Researcher: How does a nanobody grip an exposed stretch of beta sheet where lysines, arginines and a glutamate lie among hydrophobic side chains? The site belongs to an ATP-dependent zinc protease from a Bdellovibrionales bacterium.

Target: MKKKPEKGILGWREIIAIPTLGIKQINVKVDTGAQTSALHVTNLKVKKRGRTKFAYFRVHPKQKSSLPIIETKAKIKDFRRIRSSNGIVSERPVIDVDIVIGQNKFQIELNLVNRDLMGYRMLLGRSAMKGRYLVDSGKSYQQSKHRKKRKKHI

Starting nanobody: QVQLVESGGGLVQPGGSLRLSCAASGSTVSDFPMGWYRQAPGKQRELVAHIALDGETRYADSVKGRFTISRDNAKNTVYLQMNSLKPEDTAVYYCNEALFIRVGSSLVGLPAYGSWGQGTQVTVSS

A model of the two together, with the target as the first chain:
Amino acid sequence: MKKKPEKGILGWREIIAIPTLGIKQINVKVDTGAQTSALHVTNLKVKKRGRTKFAYFRVHPKQKSSLPIIETKAKIKDFRRIRSSNGIVSERPVIDVDIVIGQNKFQIELNLVNRDLMGYRMLLGRSAMKGRYLVDSGKSYQQSKHRKKRKKHI
Amino acid sequence: QVQLVESGGGLVQPGGSLRLSCAASGSTVSDFPMGWYRQAPGKQRELVAHIALDGETRYADSVKGRFTISRDNAKNTVYLQMNSLKPEDTAVYYCNEALFIRVGSSLVGLPAYGSWGQGTQVTVSS
């Protein structure tokens, strides 16, 4: 019987990339209370091109800085009613994105929300972790230790 | 099919002015963030001016204060007014849908989607 690969370990927070959106680094809080991952966006506009809807939005990946600002777009997969951890339900656009956690690249669904996520720009939900990761609630950056170092550019 | 046709380039003396036009067909310029890019020989294409869906504008440091991007929805056209032209502004100028990353004072264009037009040549020479 072949041994299955062991699941990776996430800390309760990580730093990831979202290449589909042009995001090289973003802090994520792991949220096992949420089914679907969420991204805090600003300036959200929905535009139609033929039968396809696109979301145009901005992301501010750094939580305590006005820079960088990333203006980007994504095809809207659908709109879903999504309950936050505090019980509030809202209808949100949902997109597919590739994410990079450590050395792993895979696709997830990501809902777009125009409200702060308690100081985080992104929450990583259960669907992104199922079959891939266990969560160590007592540790940080288990998949992103090297990404903690920020390069200074002047 | 969206088609963008650049015009208004030419030969001009340093300190002169030109107004570039980008006429669109097959789409409405107010439905997309738009930008002007330029490419000098041997250099990569760079975003120099950007206009957002809400009309907010942004410029590369090298052209700030001298160039103005605008759009005229009635004519479905995007413009670049270029004043106080310098020899280093010599390039082929292109318009396209434009997304951006702003890092400090720098404006970096993300890859444009779709195809590029032929552009319009601007030459600043004494």
């Amino acid at each position: 019987m072949k041994k299955k690969p062991e699941k990776g370990i996430l800390g309760w927070r990580e730093i990831i990339a979202i290449p589909t959106l042009g995001i090289k680094q973003i802090n994520v809080k792991v949220d096992t209370g949420a089914q679907t991952s969420a991204l805090h966006v600003t300036n959200l506009k929905v535009k139609k091109r033929g039968r396809t809807k696109f979301a145009y939005f901005r992301v501010h990946p750094k939580q305590k800085s006005s820079l960088p600002i990333i203006e980007t777009k994504a095809k809207i997969k659908d709109f879903r009613r999504i309950r936050s951890s505090n019980g509030i339900v809202s209808e949100r656009p949902v997109i597919d994105v590739d994410i990079v956690i450590g050395q792993n690249k895979f696709q997830i669904e990501l809902n777009l929300v125009n409200r702060d996520l308690m100081g985080y720009r992104m929450l990583l939900g259960r669907s992104a972790m199922k079959g891939r990761y266990l969560v160590d609630s007592g540790k940080s950056y288990q998949q992103s230790k090297h990404r903690k170092k920020r390069k200074k550019h002047i | 099919q969206v088609q963008l046709v650049e015009s208004g380039g030419g030969l001009v003396q340093p300190g002169g002015s030109l107004r570039l036009s980008c006429a669109a067909s097959g789409s409405t310029v107010s439905d997309f963030p738009m930008g002007w890019y330029r490419q000098a020989p041997g250099k990569q294409r760079e975003l120099v001016a950007h206009i957002a869906l809400d009309g907010e504008t942004r410029y590369a440091d090298s052209v700030k204060g001298r160039f103005t991007i605008s759009r005229d929805n009635a004519k479905n056209t995007v413009y670049l007014q270029m004043n106080s032209l310098k020899p280093e502004d010599t390039a082929v100028y292109y318009c396209n849908e434009a997304l951006f990353i702003r890092v400090g004072s720098s404006l970096v264009g993300l890859p444009a989607y779709g195809s590029w037009g032929q552009g319009t040549q601007v030459t600043v020479s004494s």

Modeller: All the structures and binding outcomes here are computed; none is a measurement. Numbering runs sequentially along each chain, and mutations are always in the binder. Each design builds on the best so far, the incumbent.

Researcher: In CDR3, Glu97 forms salt bridges with target Arg49 and Lys73 and a hydrogen bond with target Tyr56. Arg102 rests against target Leu67 and pairs backbones with target Ile69. Would Glu97 to Arg with Arg102 to Tyr be a gain or a loss?

Modeller: A large predicted loss, with no reliable pose. Arg97 probably repels the basic residues that glutamate attracts.

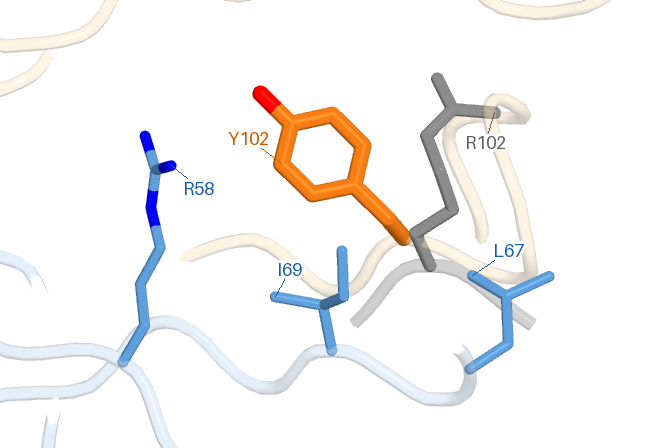
Arg102 to Tyr is overlaid on the earlier pose, old side chain gray and new orange, with target Arg58, Leu67 and Ile69 in blue. Each close-up shows one of several predicted models, with close polar atoms joined by dashes; a bond that most other predictions lack is treated as absent in the text.

Researcher: Phe32 in CDR1 touches target Arg49 and Tyr56. In CDR3, Leu99 touches target Tyr56, Glu71 and Thr72, and Ile101 meets target Ile70. Do Phe32 to Glu, Leu99 to Val and Ile101 to Met hurt?

Modeller: Yes, predicted binding suffers badly, and placement is uncertain. Lost hydrophobic packing may be responsible.

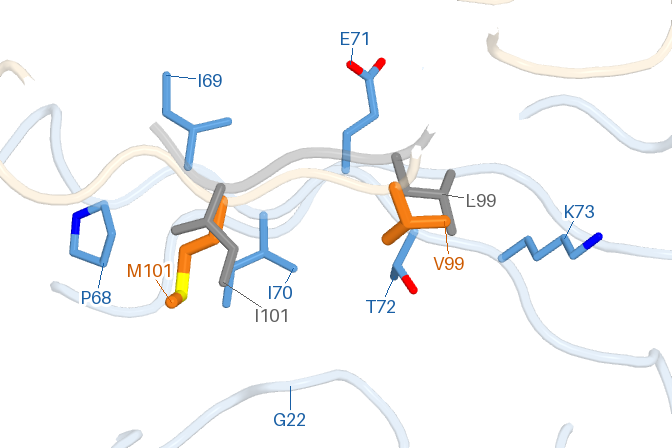
Leu99 to Val and Ile101 to Met appear with target Ile70, Glu71 and Thr72.

Researcher: Asp31 in CDR1 pairs with target Lys47. In CDR2, Asp54 grazes target Asn43 and Glu56 pairs with target Arg58. Asp31 to Glu, Asp54 to Leu and Glu56 to Arg: keep or toss?

Modeller: Toss; modelled binding is far worse, without a dependable pose. Reversing the charge at 56 likely turns attraction into repulsion.

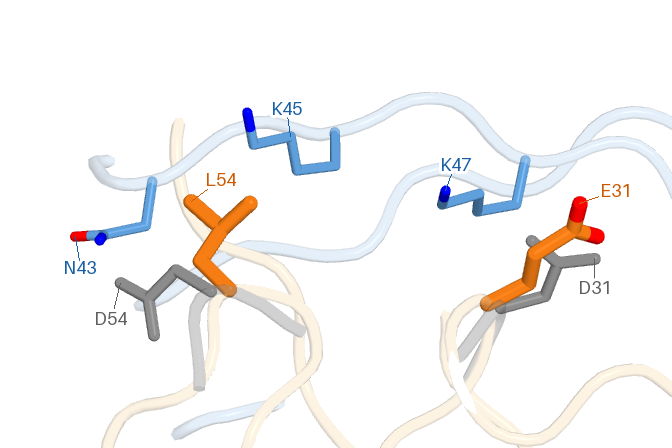
Asp31 to Glu and Asp54 to Leu are overlaid near target Asn43, Lys45 and Lys47.

Researcher: Leu53 in CDR2 lies against target Lys45, Lys47 and Tyr56. Which way does binding move with Leu53 to Pro and the salt-bridging Glu97 to Val?

Modeller: Sharply downward in the prediction, with no settled pose. Valine cannot form salt bridges, and proline may distort CDR2.

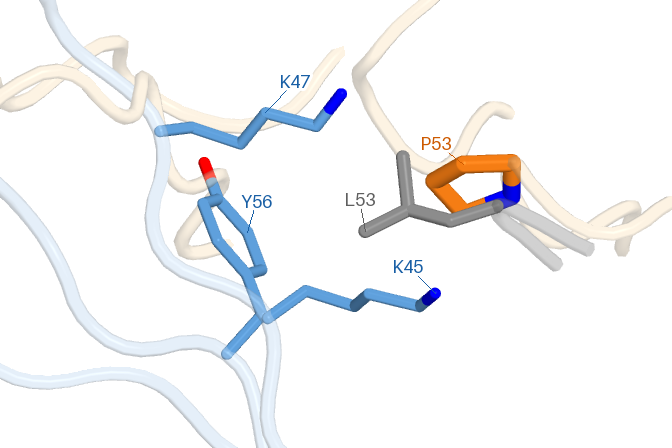
Leu53 to Pro is overlaid near target Lys45, Lys47 and Tyr56.

Researcher: Ala52 in CDR2 skims target Arg58 and Glu71. Phe100 in CDR3 touches target Ile69 and Glu71, pairing backbones with the latter. Are Ala52 to Tyr, Phe100 to Leu and the salt-bridging Glu56 to Leu a gain or a loss?

Modeller: A large computed loss, leaving contacts unresolved. Crowding at 52 or the missing acid could contribute.

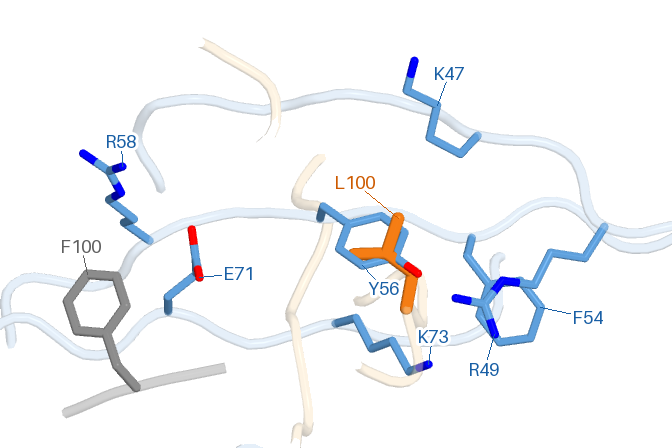
Phe100 to Leu is overlaid with target Tyr56, Arg58 and Glu71.

Researcher: Further along CDR3, Gly109 has no lasting contact, while Leu110 brushes target Glu71, a partner of Phe100. Do Phe100 to Leu, Gly109 to Ala and Leu110 to Asp hurt?

Modeller: Yes, expected binding falls steeply, and no clear pose emerges. The loop may change shape, or Asp110 may repel target Glu71.

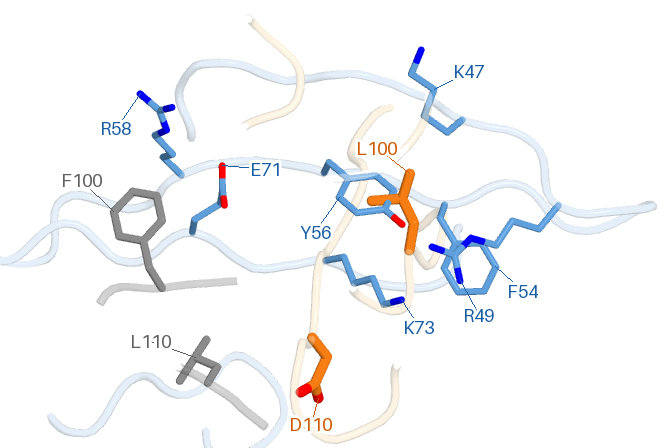
Phe100 to Leu and Leu110 to Asp are overlaid with target Tyr56, Glu71 and Lys73.

Researcher: Leu53 and Glu97 both contact target Tyr56, and Phe100 meets target Ile69. Leu53 to Phe, Glu97 to Tyr and Phe100 to Asn: keep or toss?

Modeller: Toss; predicted binding is far worse, the pose uncertain. The added rings apparently cannot replace the lost charge and packing.

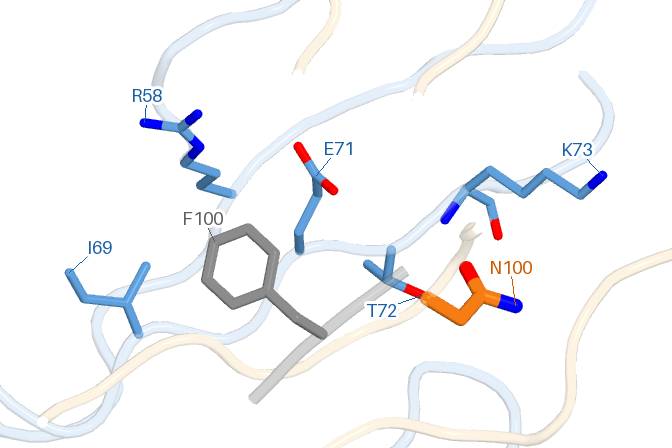
Phe100 to Asn is overlaid with target Arg58, Ile69 and Glu71.

Researcher: Arg102 leans on target Leu67, and Tyr113 in CDR3 on target Lys73. Which direction for Arg102 to Leu with Tyr113 to Asp?

Modeller: Upward: predicted binding improves, and both enter the incumbent. Leu102 keeps the backbone bond and packs against target Leu67 and Ile69, while Asp113 forms a salt bridge with target Lys73. Each seems to match its surroundings better, though their contributions cannot be separated.

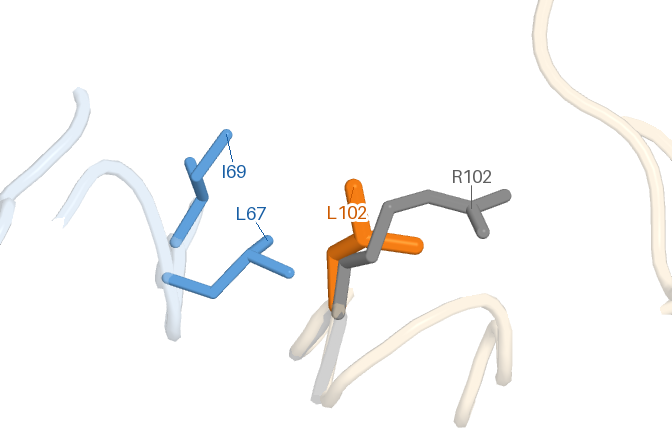
Arg102 to Leu appears with target Leu67 and Ile69.

Researcher: His50 in CDR2 hydrogen-bonds to target Glu71, which Phe100 also contacts, and Asp54 sits near target Asn43. Gain or loss for His50 to Arg, Asp54 to Glu and Phe100 to Arg?

Modeller: A heavy predicted loss, without a trustworthy pose. Two more arginines may suit this largely basic face poorly.

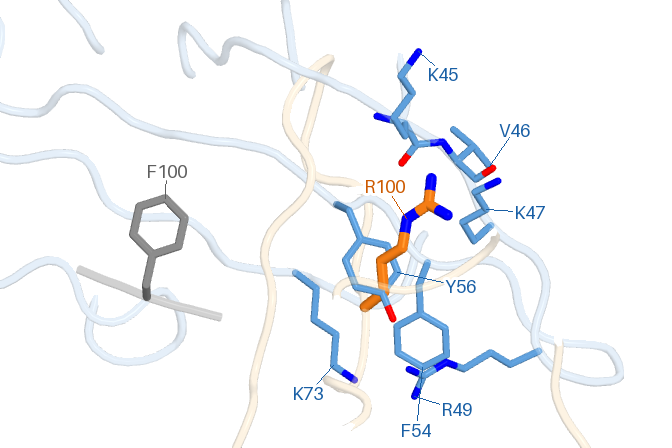
Phe100 to Arg is overlaid with target Lys47, Arg49 and Tyr56.

Researcher: Pro33 in CDR1 rests on target Tyr56, and Glu97 now holds target Tyr56 and Lys73. Do Pro33 to Leu and Glu97 to Gly hurt?

Modeller: Yes, modelled binding suffers greatly, and placement is unresolved. Both mutations plausibly disrupt the fit around that tyrosine.

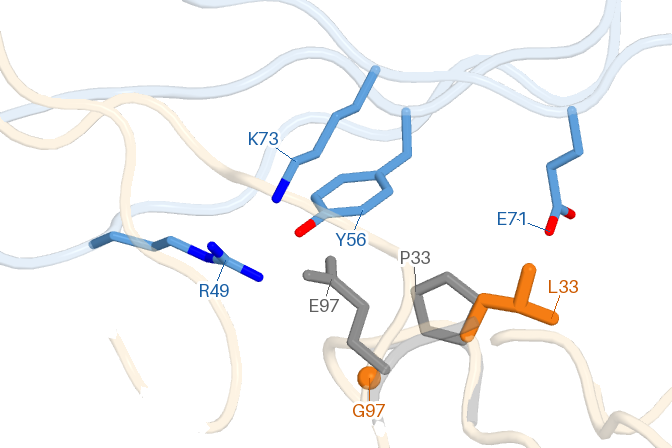
Pro33 to Leu and Glu97 to Gly are overlaid near target Arg49, Tyr56 and Lys73.

Researcher: Phe100 and Ile101 lie along target Ile69, Ile70 and Glu71. Phe100 to Leu with Ile101 to Leu: keep or toss?

Modeller: Toss; computed binding is far worse, with no convincing pose. Both remain hydrophobic, which suggests that shape matters here.

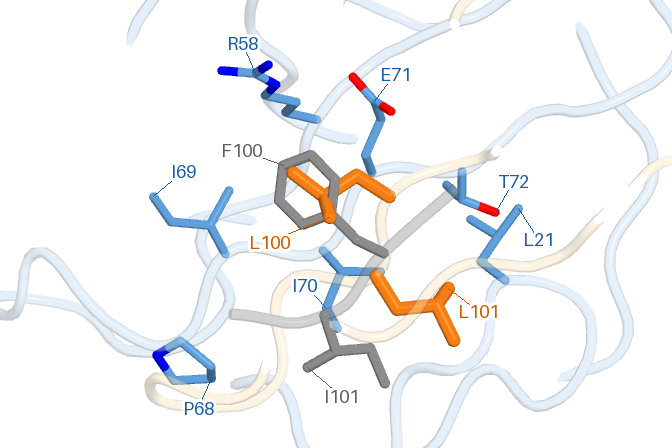
Phe100 to Leu and Ile101 to Leu are overlaid near target Ile69, Ile70 and Glu71.

Researcher: Asp31 pairs with target Lys47, while the binder's Arg58, in CDR2, sits near the target's like-charged Arg58. Which direction for Asp31 to Trp with Arg58 to Gln?

Modeller: Steeply downward in the prediction, with contacts uncertain. Trading a salt bridge for a bulky ring probably outweighs any relief from repulsion.

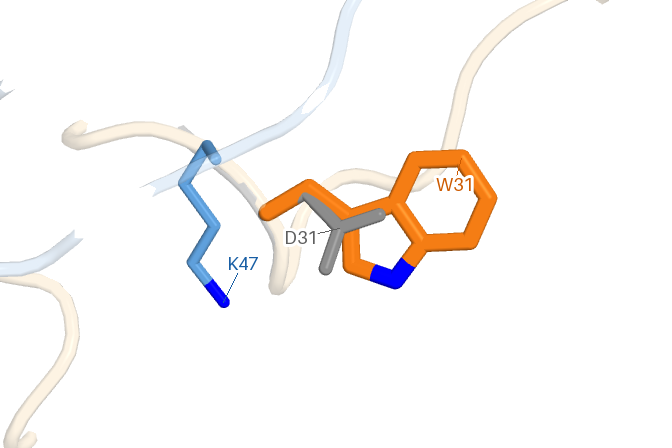
Asp31 to Trp is overlaid near target Lys47.

Researcher: Ala98 in CDR3 hardly reaches target Glu71, and Leu102 covers target Leu67 and Ile69. Is Ala98 to Arg with Leu102 to Tyr a gain or a loss?

Modeller: A large predicted loss, lacking a reliable pose. Either larger side chain might crowd the loop.

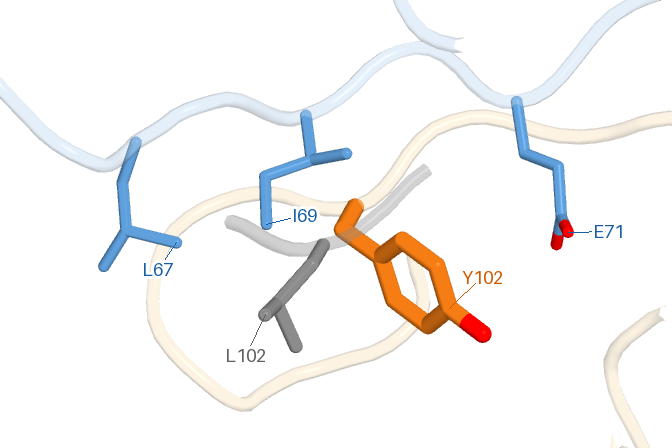
Leu102 to Tyr appears with target Leu67, Ile69 and Glu71.

Researcher: Leu99 now touches target Glu71, Thr72 and Lys73, and Leu110 grazes target Ile70 and Glu71. Do Leu99 to His and Leu110 to Val hurt?

Modeller: Yes, predicted binding suffers. His99 packs against target Tyr56, Thr72 and Lys73 and hydrogen-bonds to target Glu71, while Val110 makes no lasting contact. The new bond may not repay the cost of burying a polar ring.

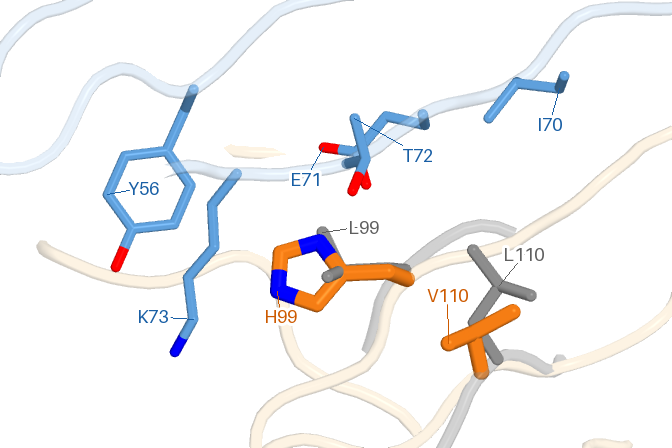
Leu99 to His and Leu110 to Val appear with target Tyr56, Glu71 and Lys73.

Researcher: Phe32 meets target Arg49, and Leu99 and Phe100 share target Glu71. Phe32 to Leu, Leu99 to Arg and Phe100 to Leu: keep or toss?

Modeller: Toss; expected binding drops sharply, and the pose is unclear. Arg99 could repel target Lys73.

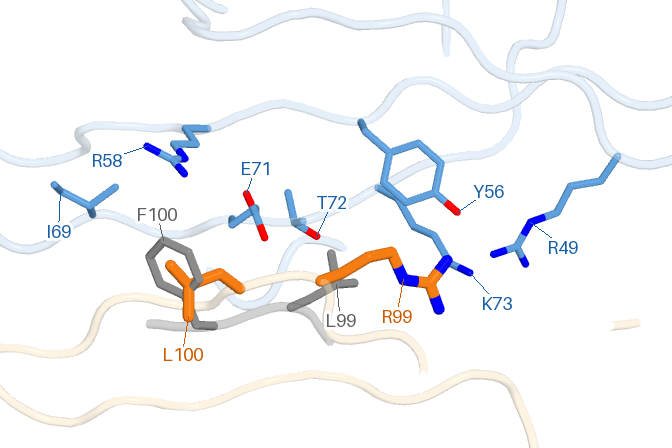
Leu99 to Arg and Phe100 to Leu are overlaid with target Tyr56, Glu71 and Lys73.

Researcher: Ala52 skims target Arg58 and Glu71. In CDR3, Val103 brushes target Pro68 and Val108 has no stable partner. Which direction for Ala52 to Ser, Val103 to Ile and Val108 to Ile?

Modeller: Upward: modelled binding improves, and all three join the incumbent. Their contacts are essentially unchanged and do not explain the gain.

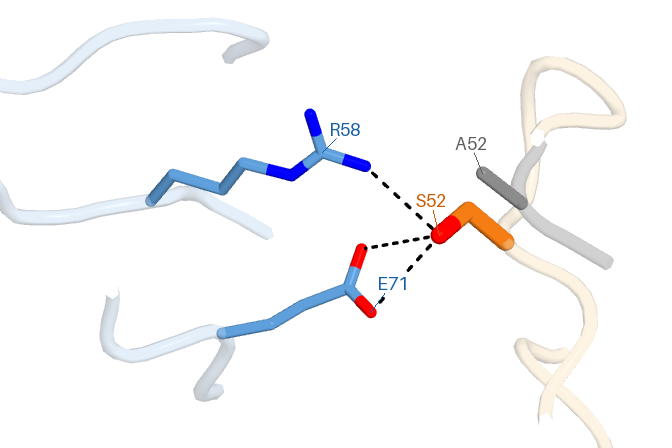
Ala52 to Ser appears with target Arg58 and Glu71.

Researcher: Ser52 lightly touches target Arg58 and Glu71, and Asp113 pairs with target Lys73. Gain or loss for Ser52 to His with Asp113 to Gln?

Modeller: A large predicted loss. His52 presses against both neighbours and hydrogen-bonds to target Glu71, but Gln113 loses steady contact. The missing salt bridge, or strain at 52, may outweigh the added contacts.

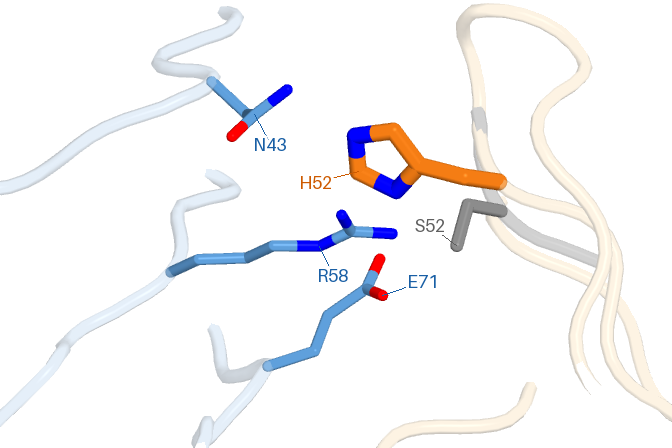
Ser52 to His appears with target Asn43, Arg58 and Glu71.

Researcher: Pro33 rests on target Tyr56, and Phe100 on target Glu71. Do Pro33 to Val and Phe100 to Lys hurt?

Modeller: Yes, computed binding is far worse, with no dependable placement. Losing proline's rigidity or the aromatic ring could unsettle the loops.

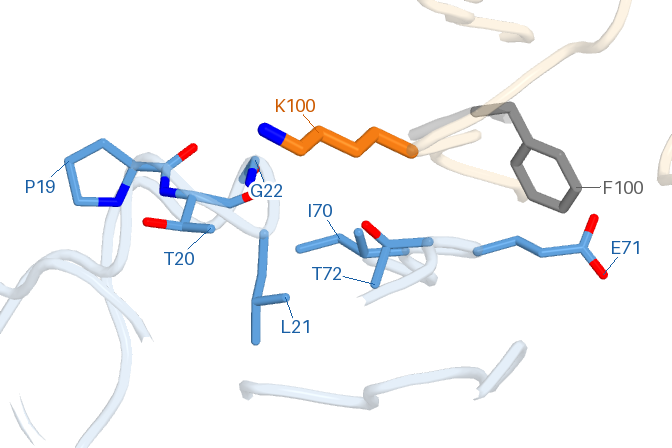
Phe100 to Lys is overlaid with target Ile70, Glu71 and Thr72.

Researcher: Which design is best overall?

Modeller: The one carrying Ala52 to Ser, Arg102 to Leu, Val103 to Ile, Val108 to Ile and Tyr113 to Asp. It is predicted to bind far better than the start, with a confidently modelled interface.

Its sequence: QVQLVESGGGLVQPGGSLRLSCAASGSTVSDFPMGWYRQAPGKQRELVAHISLDGETRYADSVKGRFTISRDNAKNTVYLQMNSLKPEDTAVYYCNEALFILIGSSLIGLPADGSWGQGTQVTVSS

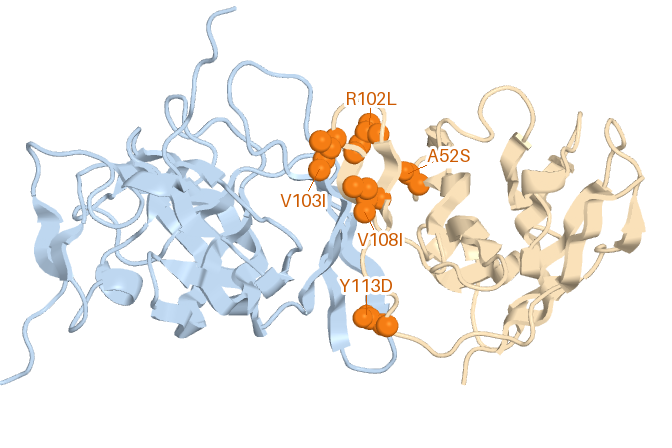
The final complex shows the target in pale blue and the binder in pale orange, with side chains changed from the start as orange spheres.

Researcher: What does this target want from a binder?

Modeller: The predictions favor a CDR3 that runs along the target strand, with Phe100 and Leu102 bonding through their backbones to target Glu71 and Ile69, and Leu99 and Ile101 adding hydrophobic packing. Binder Pro33 and Leu53 cover target Tyr56, Phe32 meets target Arg49, and His50 and Asp54 hydrogen-bond to target Glu71 and Asn43.

They also favor acids facing the positive charges: Asp31 for target Lys47, Glu56 for target Arg58, and Glu97 and Asp113 for target Lys73. They disfavor removing those acids, adding positive charge, putting a ring at 52 or replacing Phe100. Because the mutations always come in groups, each single-position preference remains an inference.